Researcher: A phenylalanine in a loop marks out this leucine-rich site on a DUF190 domain-containing protein from Caudoviricetes.

The target is: MAEFREKGSVLTYYASIHMAGSIEAAKDLIQLWVLRGACVQVTPCDYIYTGGREAGFVARMINYPRFPKEESEIFLEAEALGNHLATLLGQLSFTIERPGVTAYYEREGFSKQPEVKK

The starting 64-residue minibinder is: MKEELVKKALAGLDRAEEAIDEGRYEEVSNFLYGGSPEQYKGLSKEQLKELVKDMREVYKELIS

A model of the two together, with the target as the first chain:
Amino acid sequence: MAEFREKGSVLTYYASIHMAGSIEAAKDLIQLWVLRGACVQVTPCDYIYTGGREAGFVARMINYPRFPKEESEIFLEAEALGNHLATLLGQLSFTIERPGVTAYYEREGFSKQPEVKK
Amino acid sequence: MKEELVKKALAGLDRAEEAIDEGRYEEVSNFLYGGSPEQYKGLSKEQLKELVKDMREVYKELIS
């Protein structure tokens, strides 16, 4: 029987990116993104709501004991990845869930009425 | 692998732009890498072209 021993632990921090779109396309883009040194969990997810449903995914990062990070670093990485994926997948919004806070992000510049005056 | 992905995405964006120019807005998400049709409902031609333009720019940056 194989024996496993705890080799380290860190405080639990995490961020989960909730986004519509193709999980296979997301995996391809995430594979390139993690070349900078990251580990991202990707899970298929259907978002079912009043009047609709959308296939999507959750891209999640935790505080890995082998690569410990501050809570703010994990959140900033999640914002960077969320913006990257949304841009390249043509998504107009996404949500980042983290301990105590869920934040909604919308693509700027899609307003129909810019502040246009003479 | 990165170059193949980008070439595939850019080819799709070319087809999406053609569909936009021809008024076939419902087909745009079919050509976008990982696109979602529900998000594009109600977007104007100009908004769809802006989306395609921005996506193309970022994909080109991946290989530059």

Modeller: All structures and outcomes here are computed predictions, plausible but untested by experiment. Each candidate is built on the best design so far, the incumbent, and compared with it.

Researcher: What does alanine in place of Val58, in the binder's third helix, do?

Modeller: The modelled interaction gets much stronger, and this becomes the incumbent. Valine rests against the target's Thr87 and Leu88, while alanine keeps only Leu88. It may suit the helix better than valine, which branches close to the backbone.

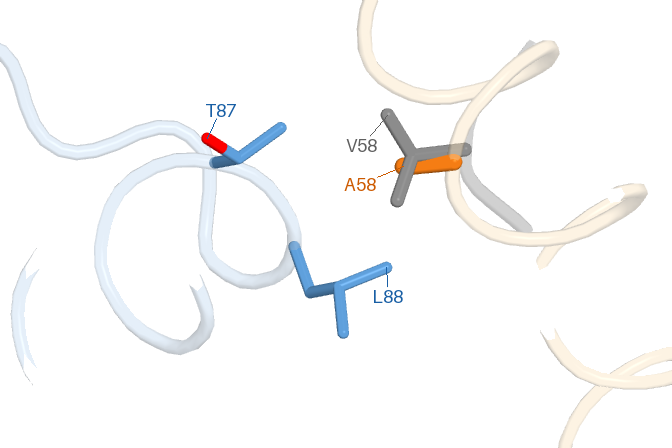
Alanine in place of Val58 beside target Thr87 and Leu88, with the old side chain gray, the new orange and the target blue. In every panel, a dashed line is a polar contact in that particular model; a bond that most other predictions lack is treated as absent in the text.

Researcher: And tyrosine in place of Gln39, in the binder's loop, with valine in place of Ala58?

Modeller: That is predicted to weaken binding greatly. Gln39 hydrogen-bonds to target Gln91 and the Leu92 backbone, but this candidate cannot be placed reliably, so its contacts are unknown.

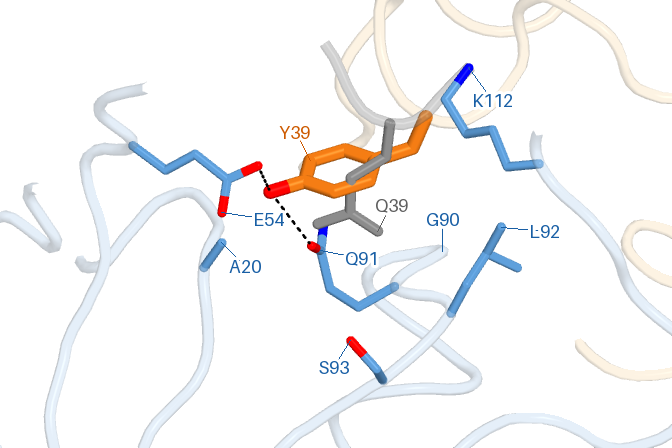
Tyrosine in place of Gln39, near target Gln91 and Leu92.

Researcher: What about glutamate in place of Leu5, in the first helix, and asparagine in place of loop residue Ser36?

Modeller: The modelled interaction gets weaker. Leu5's packing against target Asp28 and Leu29 disappears, as does binder Lys2's against target Leu32. Position 36 switches its hydrogen bond from target Gln91 to Glu54. Repulsion between the new glutamate and Asp28 may contribute.

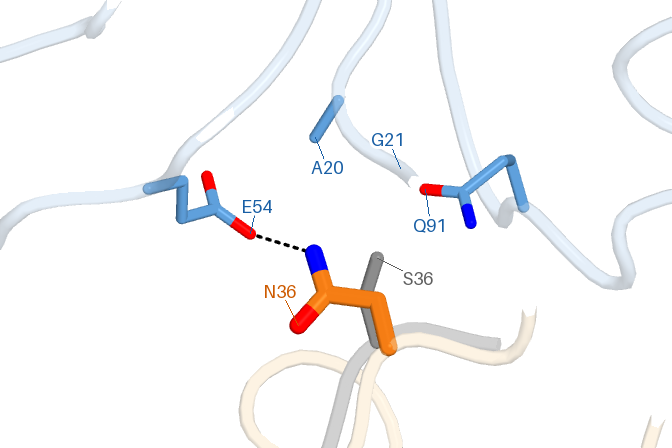
Asparagine in place of Ser36, near target Glu54 and Gln91.

Researcher: Tyrosine in place of Ser36, with histidine in place of Ala58?

Modeller: Predicted binding stays about level, and the incumbent stands. Tyrosine loses the bond to target Gln91, while histidine meets target Thr87 instead of Leu88. A larger residue at 58 is apparently not always costly.

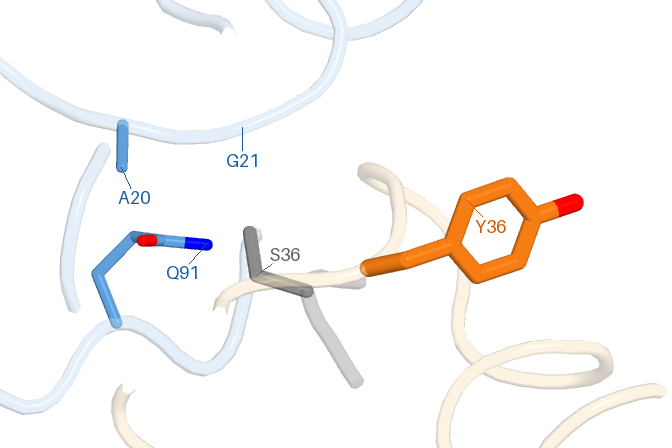
Tyrosine in place of Ser36, near target Gly21 and Gln91.

Researcher: How does aspartate in place of Leu51, in the third helix, fare?

Modeller: It is predicted to weaken binding. Leucine lies against target Gly90, whereas aspartate forms a salt bridge with target Arg107 and touches Phe110. The bridge may not repay the cost of drawing a charge out of water.

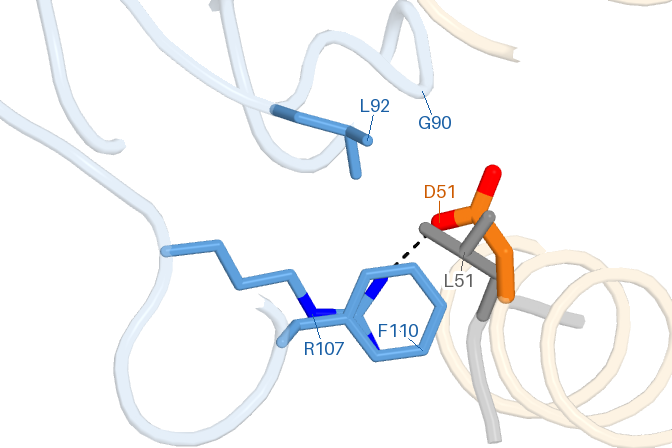
Aspartate in place of Leu51, near target Gly90, Arg107 and Phe110.

Researcher: Further along that helix, isoleucine in place of Leu62?

Modeller: The modelled interaction is essentially unchanged, so leucine stays. It grazes target Leu29, Leu32 and His84, while the similarly hydrophobic isoleucine settles against Leu88.

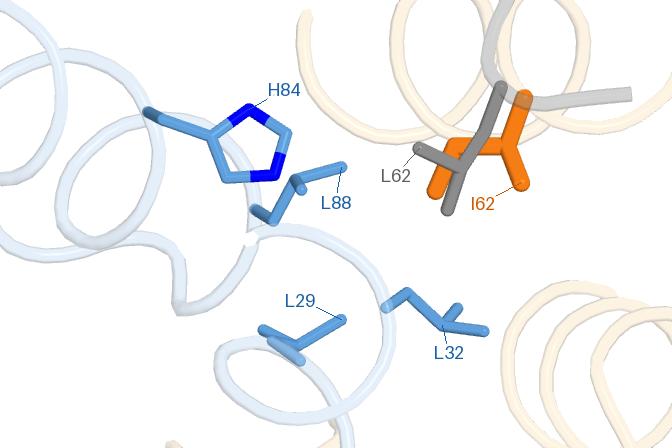
Isoleucine in place of Leu62, near target Leu29, Leu32, His84 and Leu88.

Researcher: What of histidine in place of loop residue Leu43, with glutamine in place of Glu50 in the third helix?

Modeller: The pair is predicted to strengthen binding, and both carry forward. Histidine keeps leucine's contact with target Leu92 and adds Phe110, which position 50 leaves to brush target Arg107. Binder Tyr33 also gains a backbone hydrogen bond with target Ser22. Packing between rings may help, but neither mutation is seen alone.

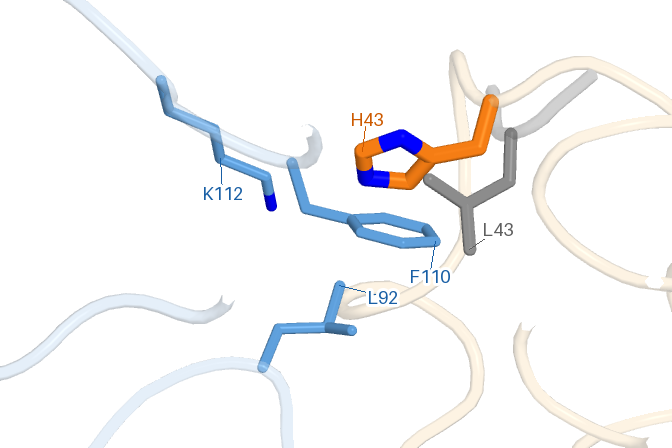
Histidine in place of Leu43, near target Leu92, Phe110 and Lys112.

Researcher: Aspartate in place of Gln39, plus leucine in place of Tyr59 in the third helix?

Modeller: The modelled interaction weakens, and the binder shifts. Aspartate still bonds to target Gln91 but not to the Leu92 backbone. Leucine, lacking a hydroxyl, loses tyrosine's bond to the target's Leu88 backbone, along with most of the packing there.

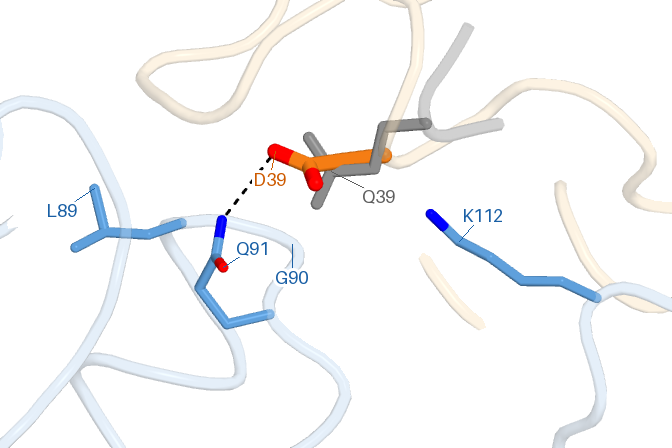
Aspartate in place of Gln39 near target Gly90 and Gln91, with the old binder overlaid on the new pose.

Researcher: And leucine in place of Gln39, alone?

Modeller: Binding is predicted to weaken. Leucine touches target Leu92 but cannot make glutamine's hydrogen bonds, and binder Tyr33 loses its bonds to target Ser22 and Gln91. Hydrophobic contact seems a poor substitute for the amide.

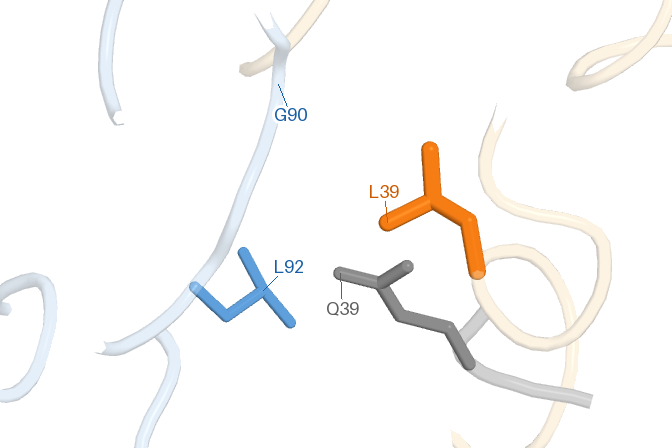
Leucine in place of Gln39 near target Gly90 and Leu92, with the old binder overlaid on the new pose.

Researcher: What happens with proline in place of Tyr33, in the loop?

Modeller: Predicted binding hardly changes, and tyrosine stays. Proline only skims target Ser22, Ala25 and Leu89, where tyrosine packs. Binder Gly34 takes over the backbone bond to Ser22, which may compensate.

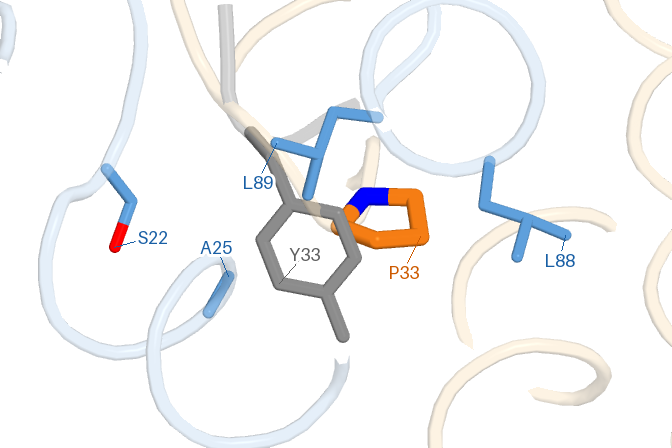
Proline in place of Tyr33, near target Ser22, Ala25 and Leu89.

Researcher: Phenylalanine in place of His43, with serine in place of Tyr59?

Modeller: The modelled interaction gets far weaker. Phenylalanine meets target Leu92 and Phe110 as histidine does, but serine scarcely reaches target Leu88 and loses the bond to its backbone. That makes serine the likelier cause.

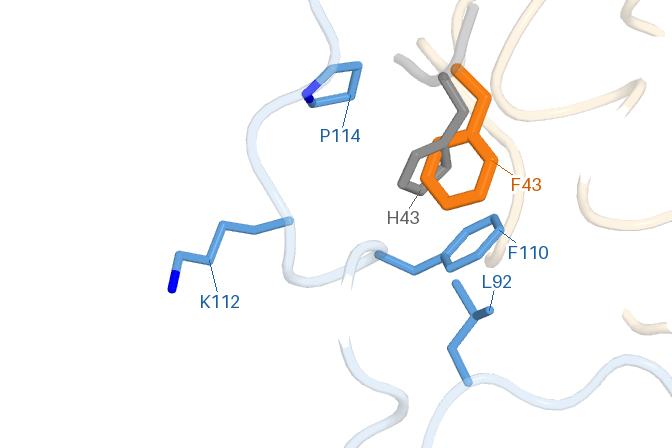
Phenylalanine in place of His43, near target Leu92 and Phe110.

Researcher: Within the third helix, alanine in place of Asp54 and asparagine in place of Tyr59?

Modeller: Together they are predicted to weaken binding sharply. Alanine gives up a salt bridge to target Arg107, and asparagine, though polar, seems too short to reproduce tyrosine's bond and packing at target Leu88. Either loss could matter.

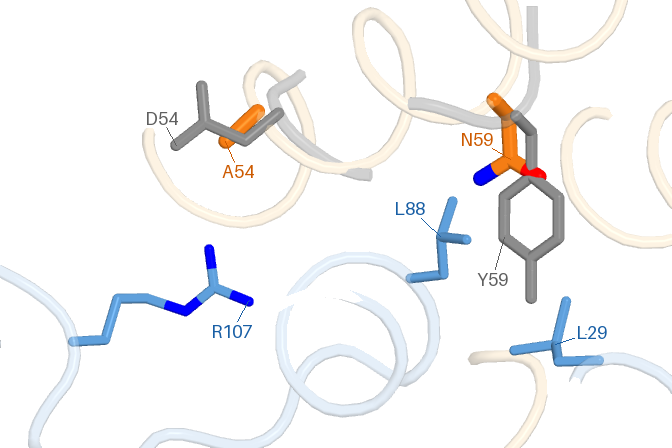
Asparagine in place of Tyr59 and alanine in place of Asp54, near target Leu88 and Arg107.

Researcher: How about tyrosine in place of loop residue Gly34, with methionine in place of Ala58?

Modeller: A much weaker modelled interaction results. Tyrosine adds packing against target Gly21 and Ser22, and methionine against Thr87, while binder Leu62 loses target Leu88. The added bulk may disturb the fit, though the contacts leave that unsettled.

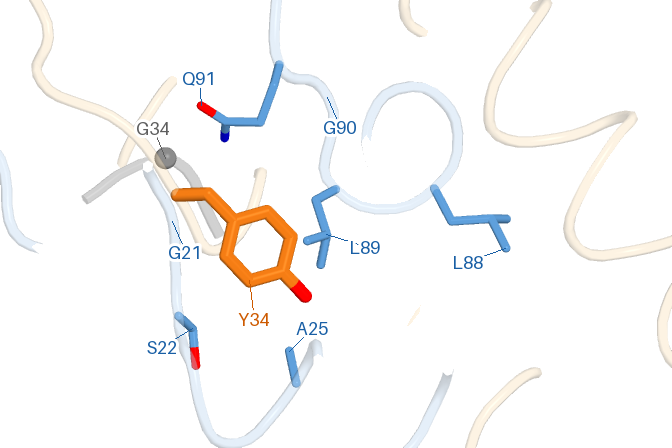
Tyrosine in place of Gly34, near target Gly21, Ser22 and Gln91.

Researcher: Leucine in place of Gly34, with isoleucine in place of Ser36?

Modeller: This candidate is predicted to weaken binding. Isoleucine gains packing against target Gly21 and Glu54, but leucine makes only glancing contacts, and binder Tyr33 loses its hold on target Leu89 and Gln91. The loop may need glycine's small size or flexibility.

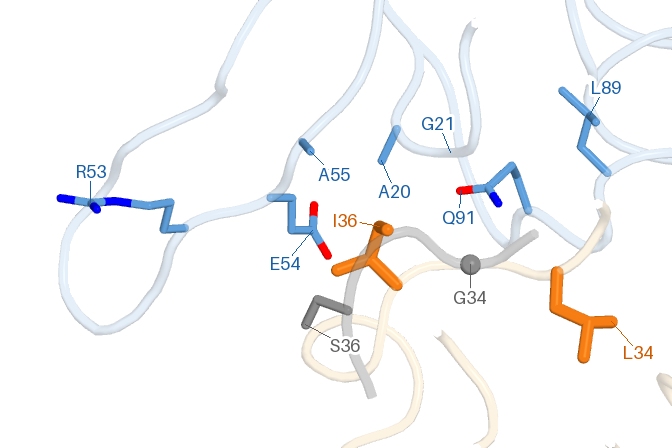
Isoleucine in place of Ser36 and leucine in place of Gly34, near target Gly21, Glu54 and Gln91.

Researcher: In the same binder loop, proline in place of Leu32 and phenylalanine in place of Tyr33?

Modeller: The modelled interaction gets stronger, giving a new incumbent. Where leucine only grazes the target, Pro32 makes a backbone hydrogen bond to target Ser22. Phe33 retains the backbone bond with Ser22 and the packing against target Leu89. Proline may steady the loop, though the credit belongs to the pair.

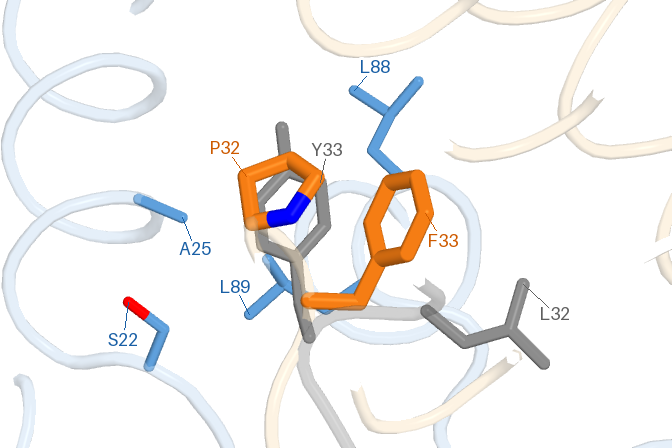
Phenylalanine in place of Tyr33 and proline in place of binder Leu32, near target Ser22 and Leu89.

Researcher: What does isoleucine in place of Met55, in the third helix, do?

Modeller: It is predicted to weaken binding greatly. Methionine lies against target Leu89 and Gly90; isoleucine meets Leu88 and Gly90, and binder Leu62 loses Leu88. A flexible, unbranched chain probably fits this spot better.

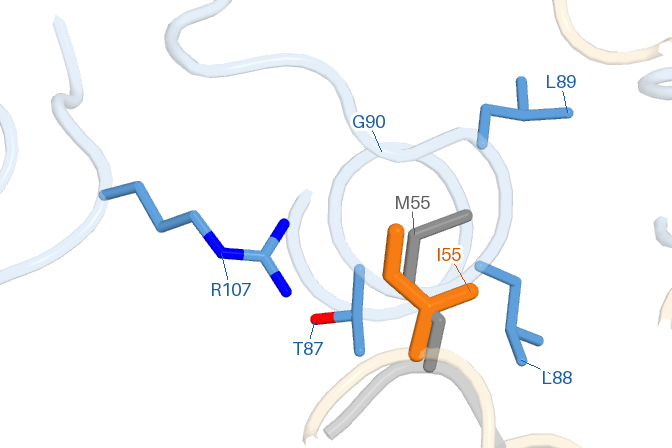
Isoleucine in place of Met55, near target Leu88, Leu89 and Gly90.

Researcher: And glutamine in place of Leu51?

Modeller: The modelled interaction becomes far weaker. Leucine's packing against target Leu92 and Arg107 gives way to hydrogen bonds with Arg107 and the Gly90 backbone. As with aspartate, polar contacts seem unable to replace a hydrophobic side chain here.

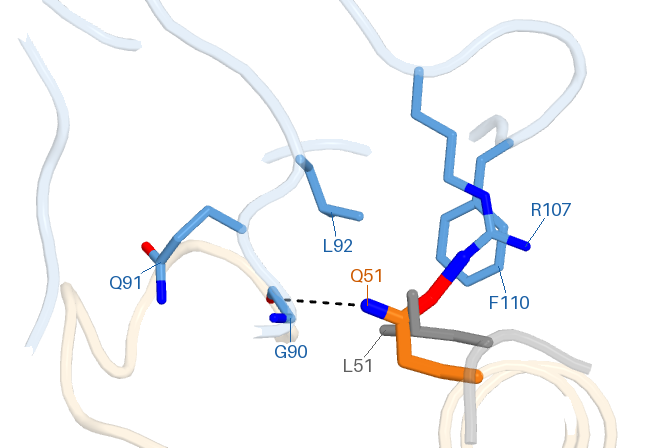
Glutamine in place of Leu51, near target Gly90, Leu92 and Arg107.

Researcher: Asparagine in place of Leu5, with lysine in place of Ser36?

Modeller: Predicted binding is much weaker. Lysine trades serine's contact with target Glu54 for a bond to the Arg53 backbone. Asparagine loses leucine's contact with target Asp28, and binder Lys2 again leaves target Leu32, suggesting that Leu5 helps seat the first helix.

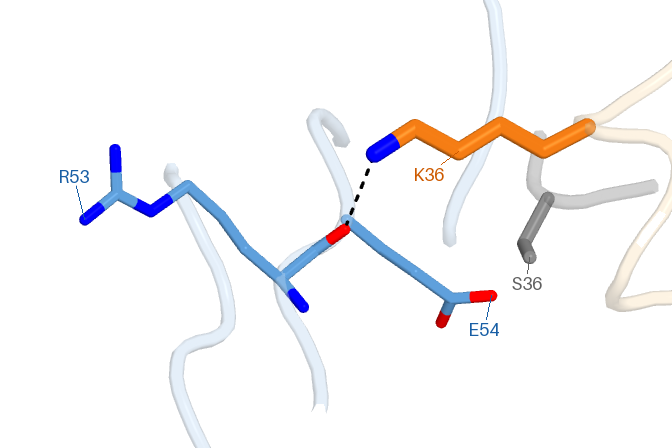
Lysine in place of Ser36, near target Arg53 and Glu54.

Researcher: Which design comes out best overall?

Modeller: The incumbent carrying Pro32, Phe33, His43, Gln50 and Ala58. It is predicted to bind far more strongly than the start, with a confidently modelled interface.

Its sequence is: MKEELVKKALAGLDRAEEAIDEGRYEEVSNFPFGGSPEQYKGHSKEQLKQLVKDMREAYKELIS

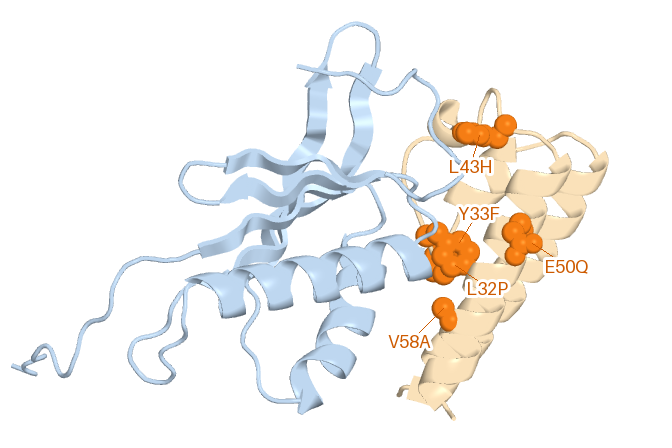
The whole final complex, with the target pale blue, the binder pale orange and side chains that differ from the start as orange spheres.

Researcher: So what does this target want from a binder?

Modeller: The predictions favor a hydrophobic helix face over the target's stretch from Leu88 to Leu92, with leucine at binder position 51, methionine at 55, alanine rather than valine at 58, and leucine or isoleucine at 62. They also favor side chains that hydrogen-bond to that stretch's backbone, namely the binder's Gln39 and Tyr59.

In the binder's loop, they favor Pro32 with Phe33 against target Ser22, glycine at 34, and histidine at 43 against target Phe110. In the first helix, they favor keeping Leu5. These preferences, like the one for Tyr59, rest on paired mutations and are less certain.

They argue against polar residues at binder positions 5 and 51, isoleucine at 55, bulk at 34 and shorter side chains at 59. On this surface, a new hydrogen bond or salt bridge need not improve predicted binding when it costs hydrophobic packing.